# Reading an antibody interface, swap by swap

Our target was a GIY-YIG domain-containing protein.

Target sequence: MSIEHCVYIIECSDGSLYTGYTNDLAKRLKMHEQGKGAKYTRGRGPLKLRFHQVFSTKQEAMQIEYRIKKLTRFQKQQIIAKQRVGDVIDIRE

Starting antibody Fv, numbered sequentially along each chain: VH: QVQLQQSGPRLVRPSQTLSLTCAISGDSISSRGVSWNWIRQSPSRGLEWLGYTPDSGRVGNDYAVSVKSRITVNPDTSRNQFTLQLNSVTPEDTALYYCAREDHNSHFEYWGQGTLVTVSS VL: QSALTQPASVSGSPGQSITISCTGTSSDIGDDDRVSWYQQHPDKAPKVLLYYADFRPSGVSSRFSGSKSGNTASLTISGLQAEDQADYHCSSDAGEDPSVFGGGTKLTVL

Modelled complex:
């Protein structure tokens, strides 16, 4: 059984962006919609998945999540745009 | 370096309002992806989360159910700080009060130094 | 009752390994990796050791490790040292409150 280590960005109803980590994206998104997700997203539905990327290790995913969380809204939007058009995303930078 | 500096009175009489302030340096109270919280600790209850600064557009539980009717947590963006007000205190509110920043929506990364508040006549 | 259950105390000798448990329900721990561990020395604020059940932030000794099985999260301290004598708290995002803490565990190093 393989574990998918996923970093994701969701957009809240007020346009704010939340970055998270999960090992089960479908379950985590369901929890967010049910108001059982992060404090930041509770009550800010409906939520929209804008970015996700799978990593082979939890350590790598957590390091990337940490870096993305520190980015500005504009920088996060650049990541979202690159994934939508199929560009290779290098978030290690 | 993020630092949280607490201030407020150490003694409050029953039925009065407990007011504490947490000043933030090295970060902004408006930072995204974090929340600004109050947590208290007593021998009988251990660590107890109380609440965080209310967020516009959010509906639901900004405050712990046990204190929801008596608590207010207010941000002050101009002074880069936030406050706790706990109304109608009793001796059971005697505790060591901490402010804390929650990071990654899973843990409290930075804590204030703590303020021991005694509620007695 | 969504409180997290920890043993009230544990003890060990220098160099040994000890494990502190934190048990909740499936909605507290079993279904989610959002468990954190804090170390608290006397008269000090808690300090995070682990979050997401087993992720160790930079600056925390590799002697601290975490795991989760079923509804129980565990903190393991290997190579026990005198400075490890402290209170240890687990927390999770559970129930109707965004965060809940266990009752705490006092570790004595003999």
């Amino acid at each position: 059984m393989s574990i998918e280590h996923c970093v994701y960005i969701i957009e809240c109803s007020d346009g704010s962006l939340y970055t998270g980590y999960t090992n089960d994206l479908a379950k985590r998104l369901k929890m967010h919609e049910q108001g059982k997700g992060a404090k930041y997203t509770r009550g800010r539905g409906p939520l929209k998945l804008r970015f996700h990327q799978v990593f082979s290790t939890k350590q790598e995913a957590m390091q990337i999540e940490y870096r993305i969380k520190k980015l500005t809204r504009f920088q996060k939007q650049q990541i979202i745009a690159k994934q939508r058009v199929g560009d290779v995303i290098d978030i290690r930078e | 370096q993020v630092q949280l500096q607490q201030s407020g009175p150490r003694l409050v009489r029953p039925s009065q309002t407990l007011s504490l302030t947490c000043a933030i340096s090295g970060d902004s109270i408006s930072s995204r992806g974090v929340s600004w919280n109050w947590i208290r600790q007593s021998p009988s209850r251990g660590l107890e989360w109380l609440g965080y600064t209310p967020d516009s557009g959010r509906v639901g539980n900004d405050y712990a159910v046990s204190v929801k009717s008596r608590i207010t947590v207010n941000p002050d963006t101009s002074r880069n700080q936030f406050t706790l007000q706990l109304n109608s205190v009793t001796p059971e509110d005697t505790a060591l009060y901490y402010c804390a920043r929650e990071d990654h929506n899973s843990h409290f990364e930075y804590w204030g130094q703590g303020t021991l508040v005694t509620v007695s006549s | 009752q969504s409180a997290l259950t920890q043993p009230a105390s544990v003890s060990g000798s220098p160099g040994q390994s000890i494990t502190i448990s934190c048990t909740g329900t499936s909605s507290d721990i079993g279904d989610d990796d959002r468990v954190s561990w804090y170390q608290q020395h006397p008269d000090k604020a808690p300090k995070v050791l682990l979050y997401y059940a087993d992720f160790r932030p930079s600056g925390v000794s590799s002697r601290f490790s975490g795991s989760k099985s079923g509804n129980t999260a565990s903190l393991t301290i290997s190579g026990l040292q005198a400075e490890d004598q402290a209170d240890y708290h687990c927390s999770s995002d559970a129930g109707e409150d965004p965060s809940v803490f266990g009752g705490g565990t006092k570790l004595t190093v003999l």

Every structure and every change in binding described here was predicted by computation, and none was measured.

## 1. Light D31Q

In the presence of light D31Q, in CDR-L1, predicted binding appeared essentially unaffected. The aspartate had only grazed target K27. The glutamine hydrogen-bonded to that lysine through its own backbone and leaned on target M31. So we had new contacts but no clear benefit, and the starting design remained our baseline.

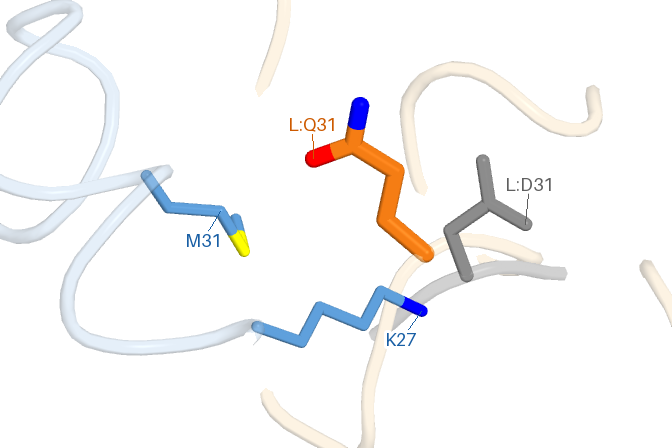
Light D31Q beside target K27 and M31, with the old side chain in gray, the new one in orange and target residues in blue. Here and below, any dashes link polar atoms that lie close in one sampled model; a bond that most other predictions lack is treated as absent in the text.

## 2. Heavy R32K

As a result of heavy R32K, in CDR-H1, predicted affinity was neither clearly gained nor lost. The arginine had no steady partner, and the lysine merely brushed target K69. One positive side chain had replaced another with little to hold on to, and the swap was left behind.

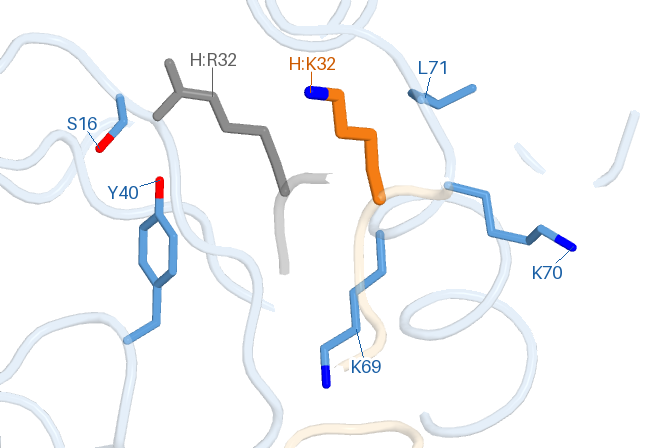
Heavy R32K with target S16, Y40, K69, K70 and L71.

## 3. Light F55Y

The modelled interface with light F55Y, in CDR-L2, was likely about as good as the baseline's. Either ring rested against target Q59 and M62, so the added hydroxyl apparently had little to do. The baseline stood.

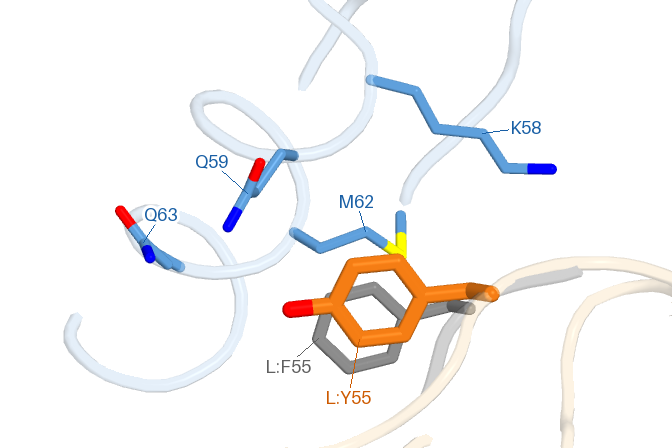
Light F55Y with target K58, Q59, M62 and Q63.

## 4. Heavy P54L

The predicted affinity conferred by heavy P54L, in CDR-H2, exceeded that of the baseline. Proline had made no lasting contact, whereas leucine reached target Y40, whose ring is a natural partner for a hydrophobic side chain.

The pose moved too. Heavy S35 met target K39, and heavy D62 formed a salt bridge with target R42. Heavy H104 left target Y66 and switched its backbone hydrogen bond from target K69 to Y18. The benefit may have come from this whole rearrangement, and the variant became our baseline.

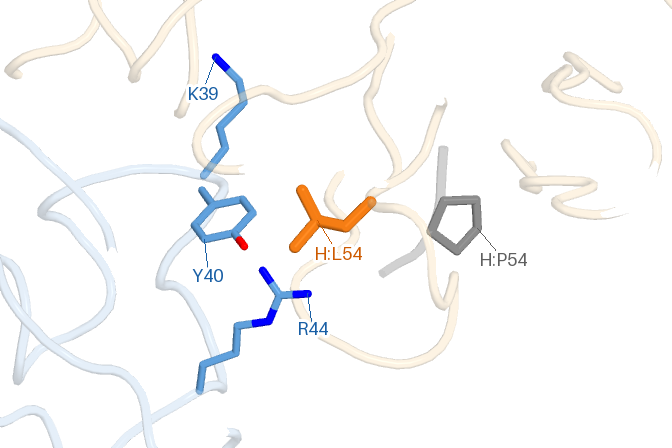
Heavy P54L with target K39, Y40 and R44.

## 5. Heavy G33L and heavy L54P

With heavy G33L in CDR-H1 and heavy L54P in CDR-H2, predicted binding appeared sharply diminished. No reliable pose emerged, so we could only reason from the baseline. Restoring proline removed the leucine that lay against target Y40, while a leucine in place of glycine may have crowded target Y18 and Y40. Neither swap was kept.

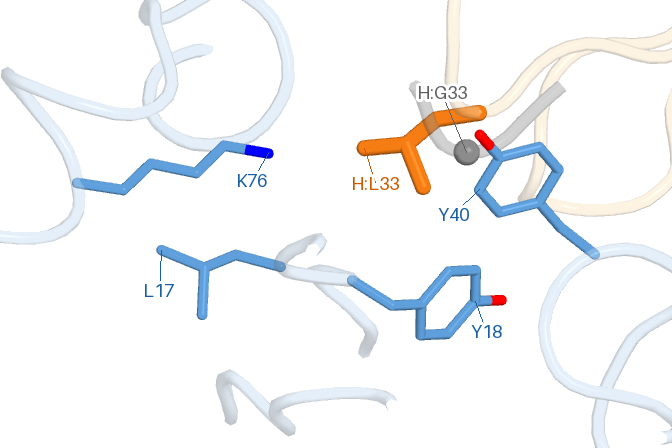
Heavy G33L with target L17, Y18, Y40 and K76.

## 6. Heavy Y52N

As a result of heavy Y52N, in CDR-H2, predicted affinity was lost relative to the baseline. Remember that lysine has a long hydrocarbon stem, a good surface for an aromatic ring. The tyrosine had lain against target K39, and the shorter asparagine hardly reached it. The pose shifted, and heavy H104 and N105 lost their hydrogen bonds to target Y18 and G37. Tyrosine stayed.

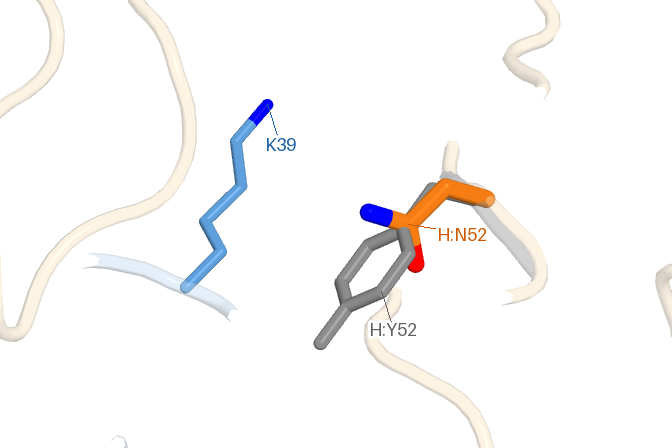
Heavy Y52N at target K39, with the old binder laid onto the new pose.

## 7. Heavy N105V and light D32G

The modelled interface with heavy N105V in CDR-H3 and light D32G in CDR-L1 was likely worse than the baseline's. The asparagine had touched target A38 and hydrogen-bonded to the backbone of target G37. Valine, with no polar side-chain group, settled against target K39 instead. Glycine gave up the salt bridge to target R28, and the pose moved. Either loss could have mattered, and both swaps were dropped.

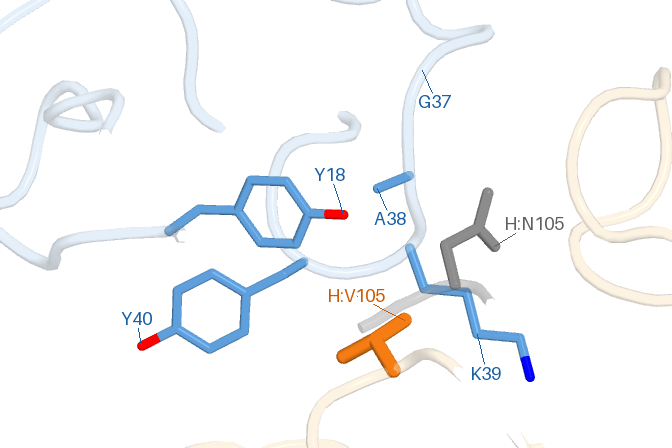
Heavy N105V with target Y18, G37, A38, K39 and Y40.

## 8. Heavy Y52W

The computed affinity conferred by heavy Y52W trailed that of the baseline. Tryptophan still lay against target K39, but the pose shifted, heavy S35 came away from that lysine, and the hydrogen bonds to target Y18 and G37 went again. A smaller residue and a larger one had now cost the same contacts, suggesting that tyrosine, which stayed, suited the space.

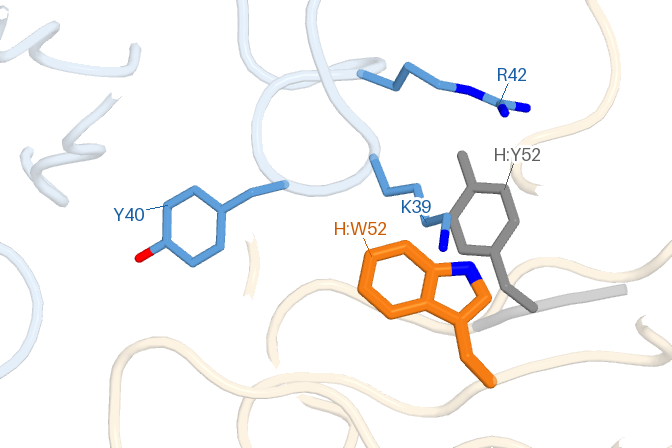
Heavy Y52W with target K39, Y40 and R42.

## 9. Heavy Y52R and heavy G60E

In the presence of heavy Y52R and G60E, both in CDR-H2, predicted binding appeared greatly diminished, and there was no trustworthy pose to inspect. Arginine may have been repelled by target K39, where the tyrosine had rested. Glutamate may have fitted badly where glycine had skimmed target R42. We could not separate the two, and neither went forward.

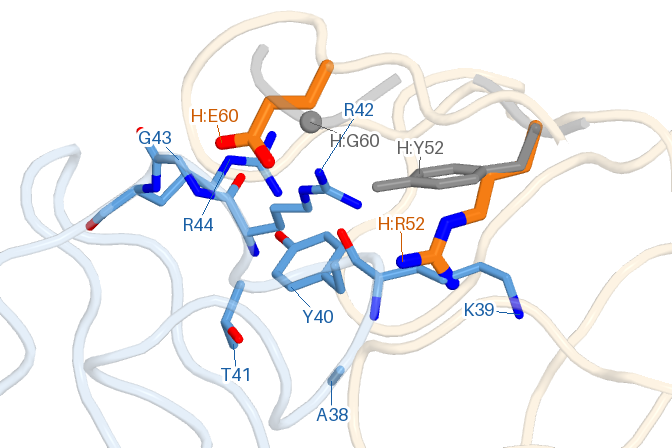
Heavy Y52R and G60E with target A38 through R44, the variant laid onto the earlier design's pose.

## 10. Heavy R32M and light F55Y

As a result of heavy R32M and light F55Y, a great deal of predicted affinity was gained. The arginine had only skirted target L17 and Y40. Methionine nestled against target S16 and L17 on a strand, and R73 and K76 on a helix. Flexible and uncharged, it could presumably lie along basic side chains that would repel arginine. Elsewhere, heavy D103 gained a salt bridge to target K69, and heavy Y52 a hydrogen bond to the backbone of target K39.

Light Y55 simply kept the contact with target M62. That swap had been neutral alone, so methionine was the likelier cause. Both entered the new baseline.

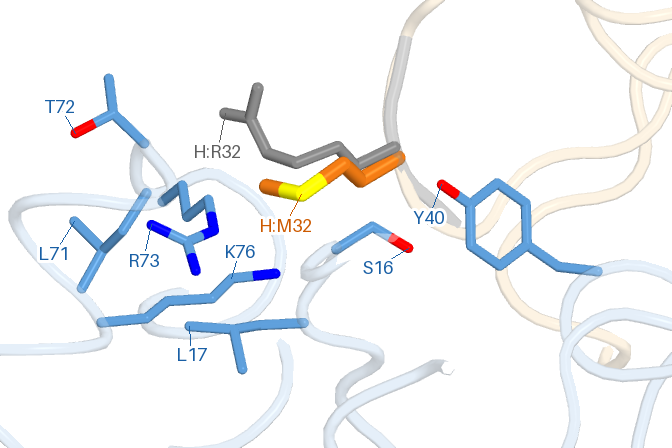
Heavy R32M with target S16, L17, Y40, R73 and K76.

## 11. Heavy D103T

The modelled interface with heavy D103T, in CDR-H3, was likely poorer than that of our new baseline. Aspartate had pressed against target K69 and paired with its charge, while neutral threonine scarcely touched it. Heavy N105 also lost its hydrogen bond to the backbone of target K39. The missing salt bridge was the simplest explanation, and aspartate stayed.

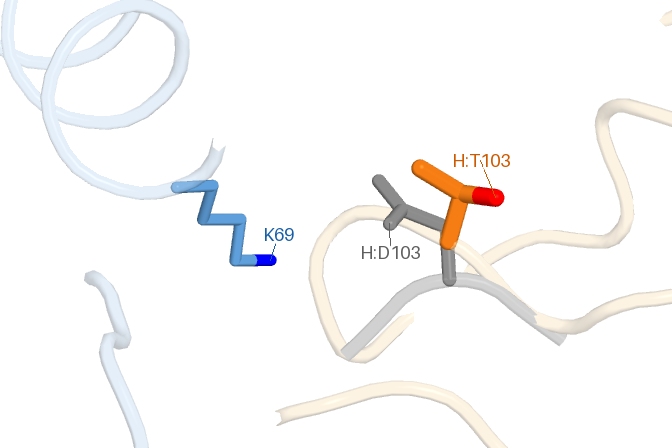
Heavy D103T with target K69.

## 12. Heavy G60M

The predicted affinity conferred by heavy G60M fell short of the baseline's. Glycine had sat at the fringe of target K39 and R42, and methionine, for all its length, only brushed target R42 and G43. The cost may have been indirect: heavy M32 traded target R73 for Y40, and heavy D103 no longer packed against target K69. Glycine was retained.

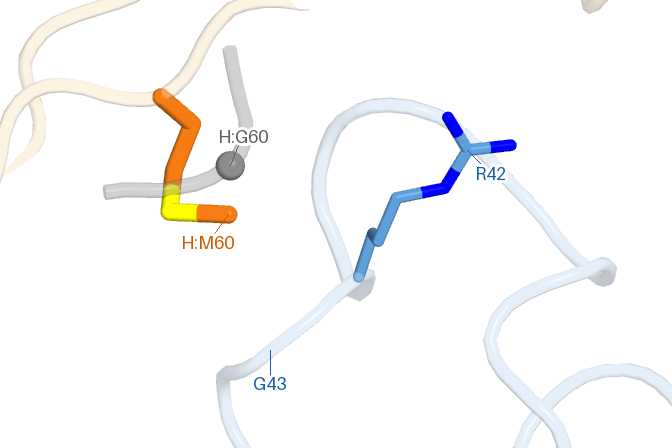
Heavy G60M with target R42 and G43.

## 13. Heavy H104L and heavy N105T

With heavy H104L and N105T in CDR-H3, predicted binding appeared diminished. Leucine kept the backbone hydrogen bond to target Y18 and the contact with K69, but lost the histidine's packing against target Y18 and T19. Threonine found no steady partner, where asparagine had engaged target A38 and the K39 backbone. Either change could have loosened the loop's fit, and the baseline stood.

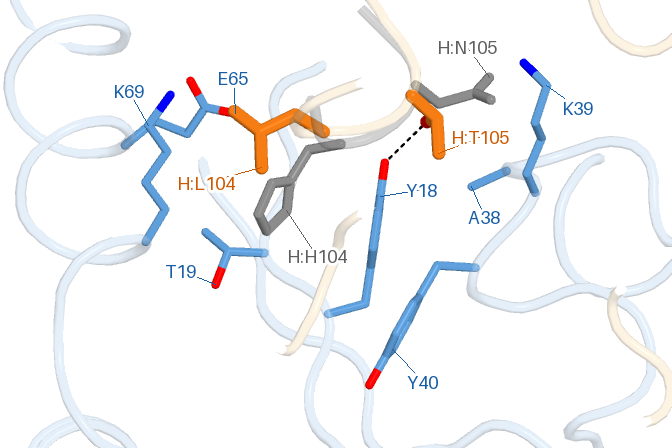
Heavy H104L and N105T with target Y18, T19, A38, K39 and K69.

## 14. Heavy S35L and light D93T

As a result of heavy S35L in CDR-H1 and light D93T in CDR-L3, predicted affinity fell. Leucine added target Y40 to the serine's contact with K39, but heavy W49 lost its hold on that lysine, perhaps through crowding. Light position 93 had no steady target contact before or after, though removing a negative charge could still have mattered. Despite new contacts elsewhere, the pair was set aside.

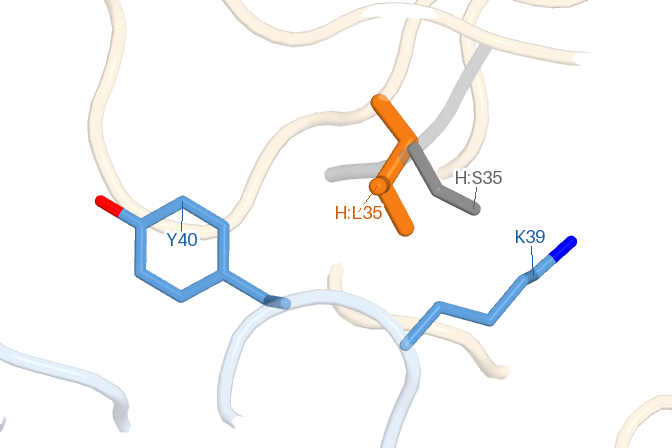
Heavy S35L with target K39 and Y40.

## 15. Heavy L54W

The modelled interface with heavy L54W was likely far worse than the baseline's. Leucine had fitted against target K39 and Y40. Tryptophan lay instead against target D14 and R44 and hydrogen-bonded to the G43 backbone. In the shifted pose, heavy S35, D103 and N105 lost their packing against target K39, K69 and A38, respectively. The ring was probably too large for the original site, and leucine stayed.

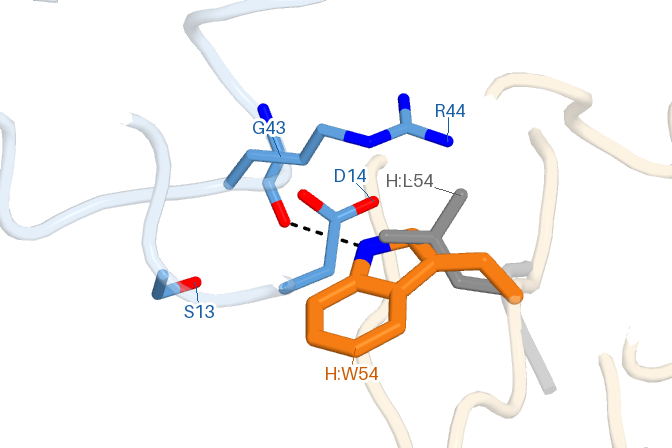
Heavy L54W with target S13, D14, G43 and R44, the old binder laid onto the new pose.

## 16. Heavy E102Q

The predicted affinity conferred by heavy E102Q, in CDR-H3, roughly equalled that of the baseline. A salt bridge to target K39 became a hydrogen bond, which you might have expected to hurt. But light D93 formed its own salt bridge with that lysine, plausibly making up the difference. The baseline kept its glutamate.

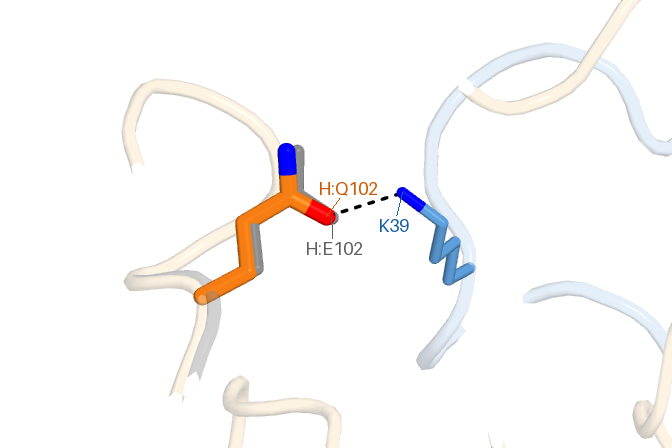
Heavy E102Q with target K39.

## 17. Light D32R and light Y55N

In the presence of light D32R and Y55N, predicted binding appeared severely diminished. The salt bridge to target R28 was gone, the arginine only grazed target M31 and K36, and the pose moved. Asparagine still touched target M62, though without a ring's broad surface. Charge reversal was a plausible culprit, but neither swap was tested alone, and neither was kept.

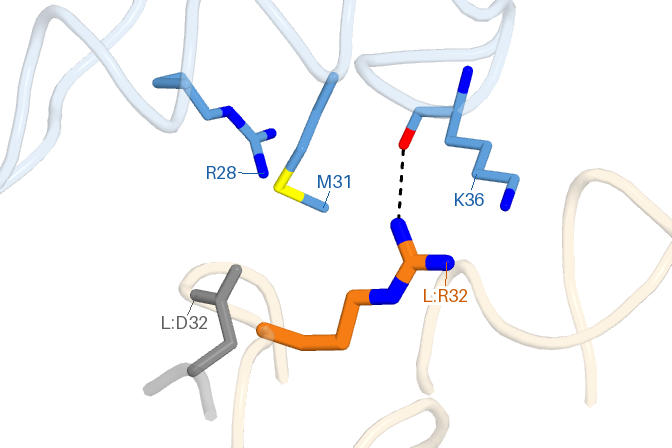
Light D32R with target R28, M31 and K36.

## 18. Light S99Y

As a result of light S99Y, in CDR-L3, much predicted affinity was lost. Like serine, tyrosine hydrogen-bonded to target K39, and it packed there as well. But consider its neighbours: heavy S35 and W49 came away from that lysine, and heavy Y52 lost its hydrogen bond to the lysine's backbone. The ring seemed to have displaced existing partners, and serine stayed.

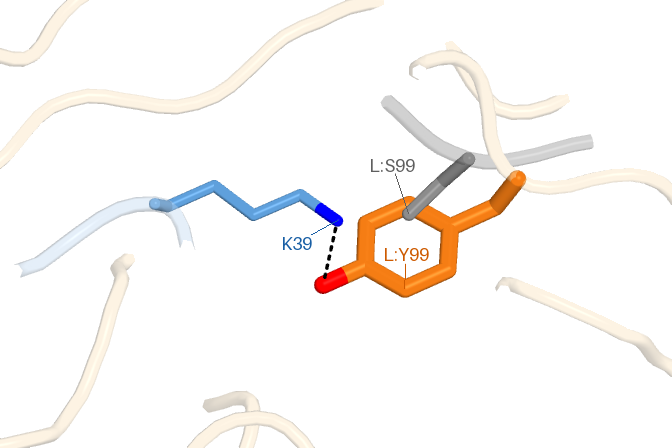
Light S99Y with target K39.

## What this target asked of a binder

Our best design was variant 10, carrying heavy R32M, heavy P54L and light F55Y. It was predicted to bind far better than the start, with moderate confidence in the modelled interface.

Final sequence: VH: QVQLQQSGPRLVRPSQTLSLTCAISGDSISSMGVSWNWIRQSPSRGLEWLGYTLDSGRVGNDYAVSVKSRITVNPDTSRNQFTLQLNSVTPEDTALYYCAREDHNSHFEYWGQGTLVTVSS VL: QSALTQPASVSGSPGQSITISCTGTSSDIGDDDRVSWYQQHPDKAPKVLLYYADYRPSGVSSRFSGSKSGNTASLTISGLQAEDQADYHCSSDAGEDPSVFGGGTKLTVL

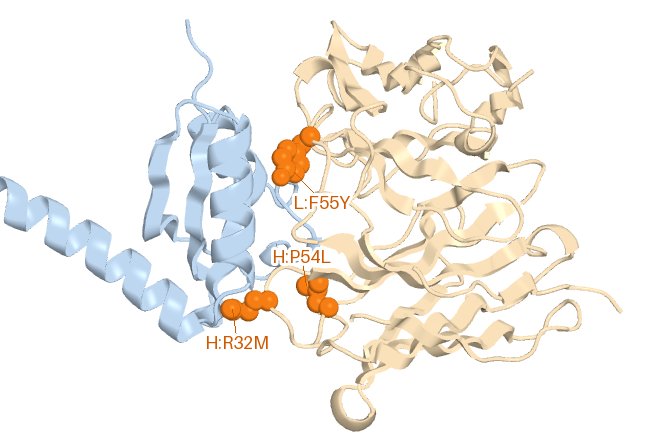
The whole final complex, with the target in pale blue, the binder in pale orange and the side chains changed from the start as orange spheres.

So what should you take away? The predictions favored a close fit around target K39: tyrosine at heavy 52, small serines at heavy 35 and light 99, packing from heavy W49 and light P98, and an acidic partner such as heavy E102. The gains came with uncharged, moderately sized hydrophobic side chains, namely leucine at heavy 54 against target Y40 and, most likely, methionine at heavy 32 among target S16, L17, R73 and K76.

Around that centre, they favored aspartate at heavy 103 for target K69. Paired swaps argued less firmly for aspartate at light 32 opposite target R28, and for histidine and asparagine at heavy 104 and 105. At light 55, phenylalanine and tyrosine served about equally against target M62.

They disfavored removing charge partners without a substitute, replacing heavy Y52, and adding bulk near target K39 or at the glycines at heavy 60 and probably heavy 33. Above all, the predictions favored side chains that added contact while leaving the fit around target K39 intact.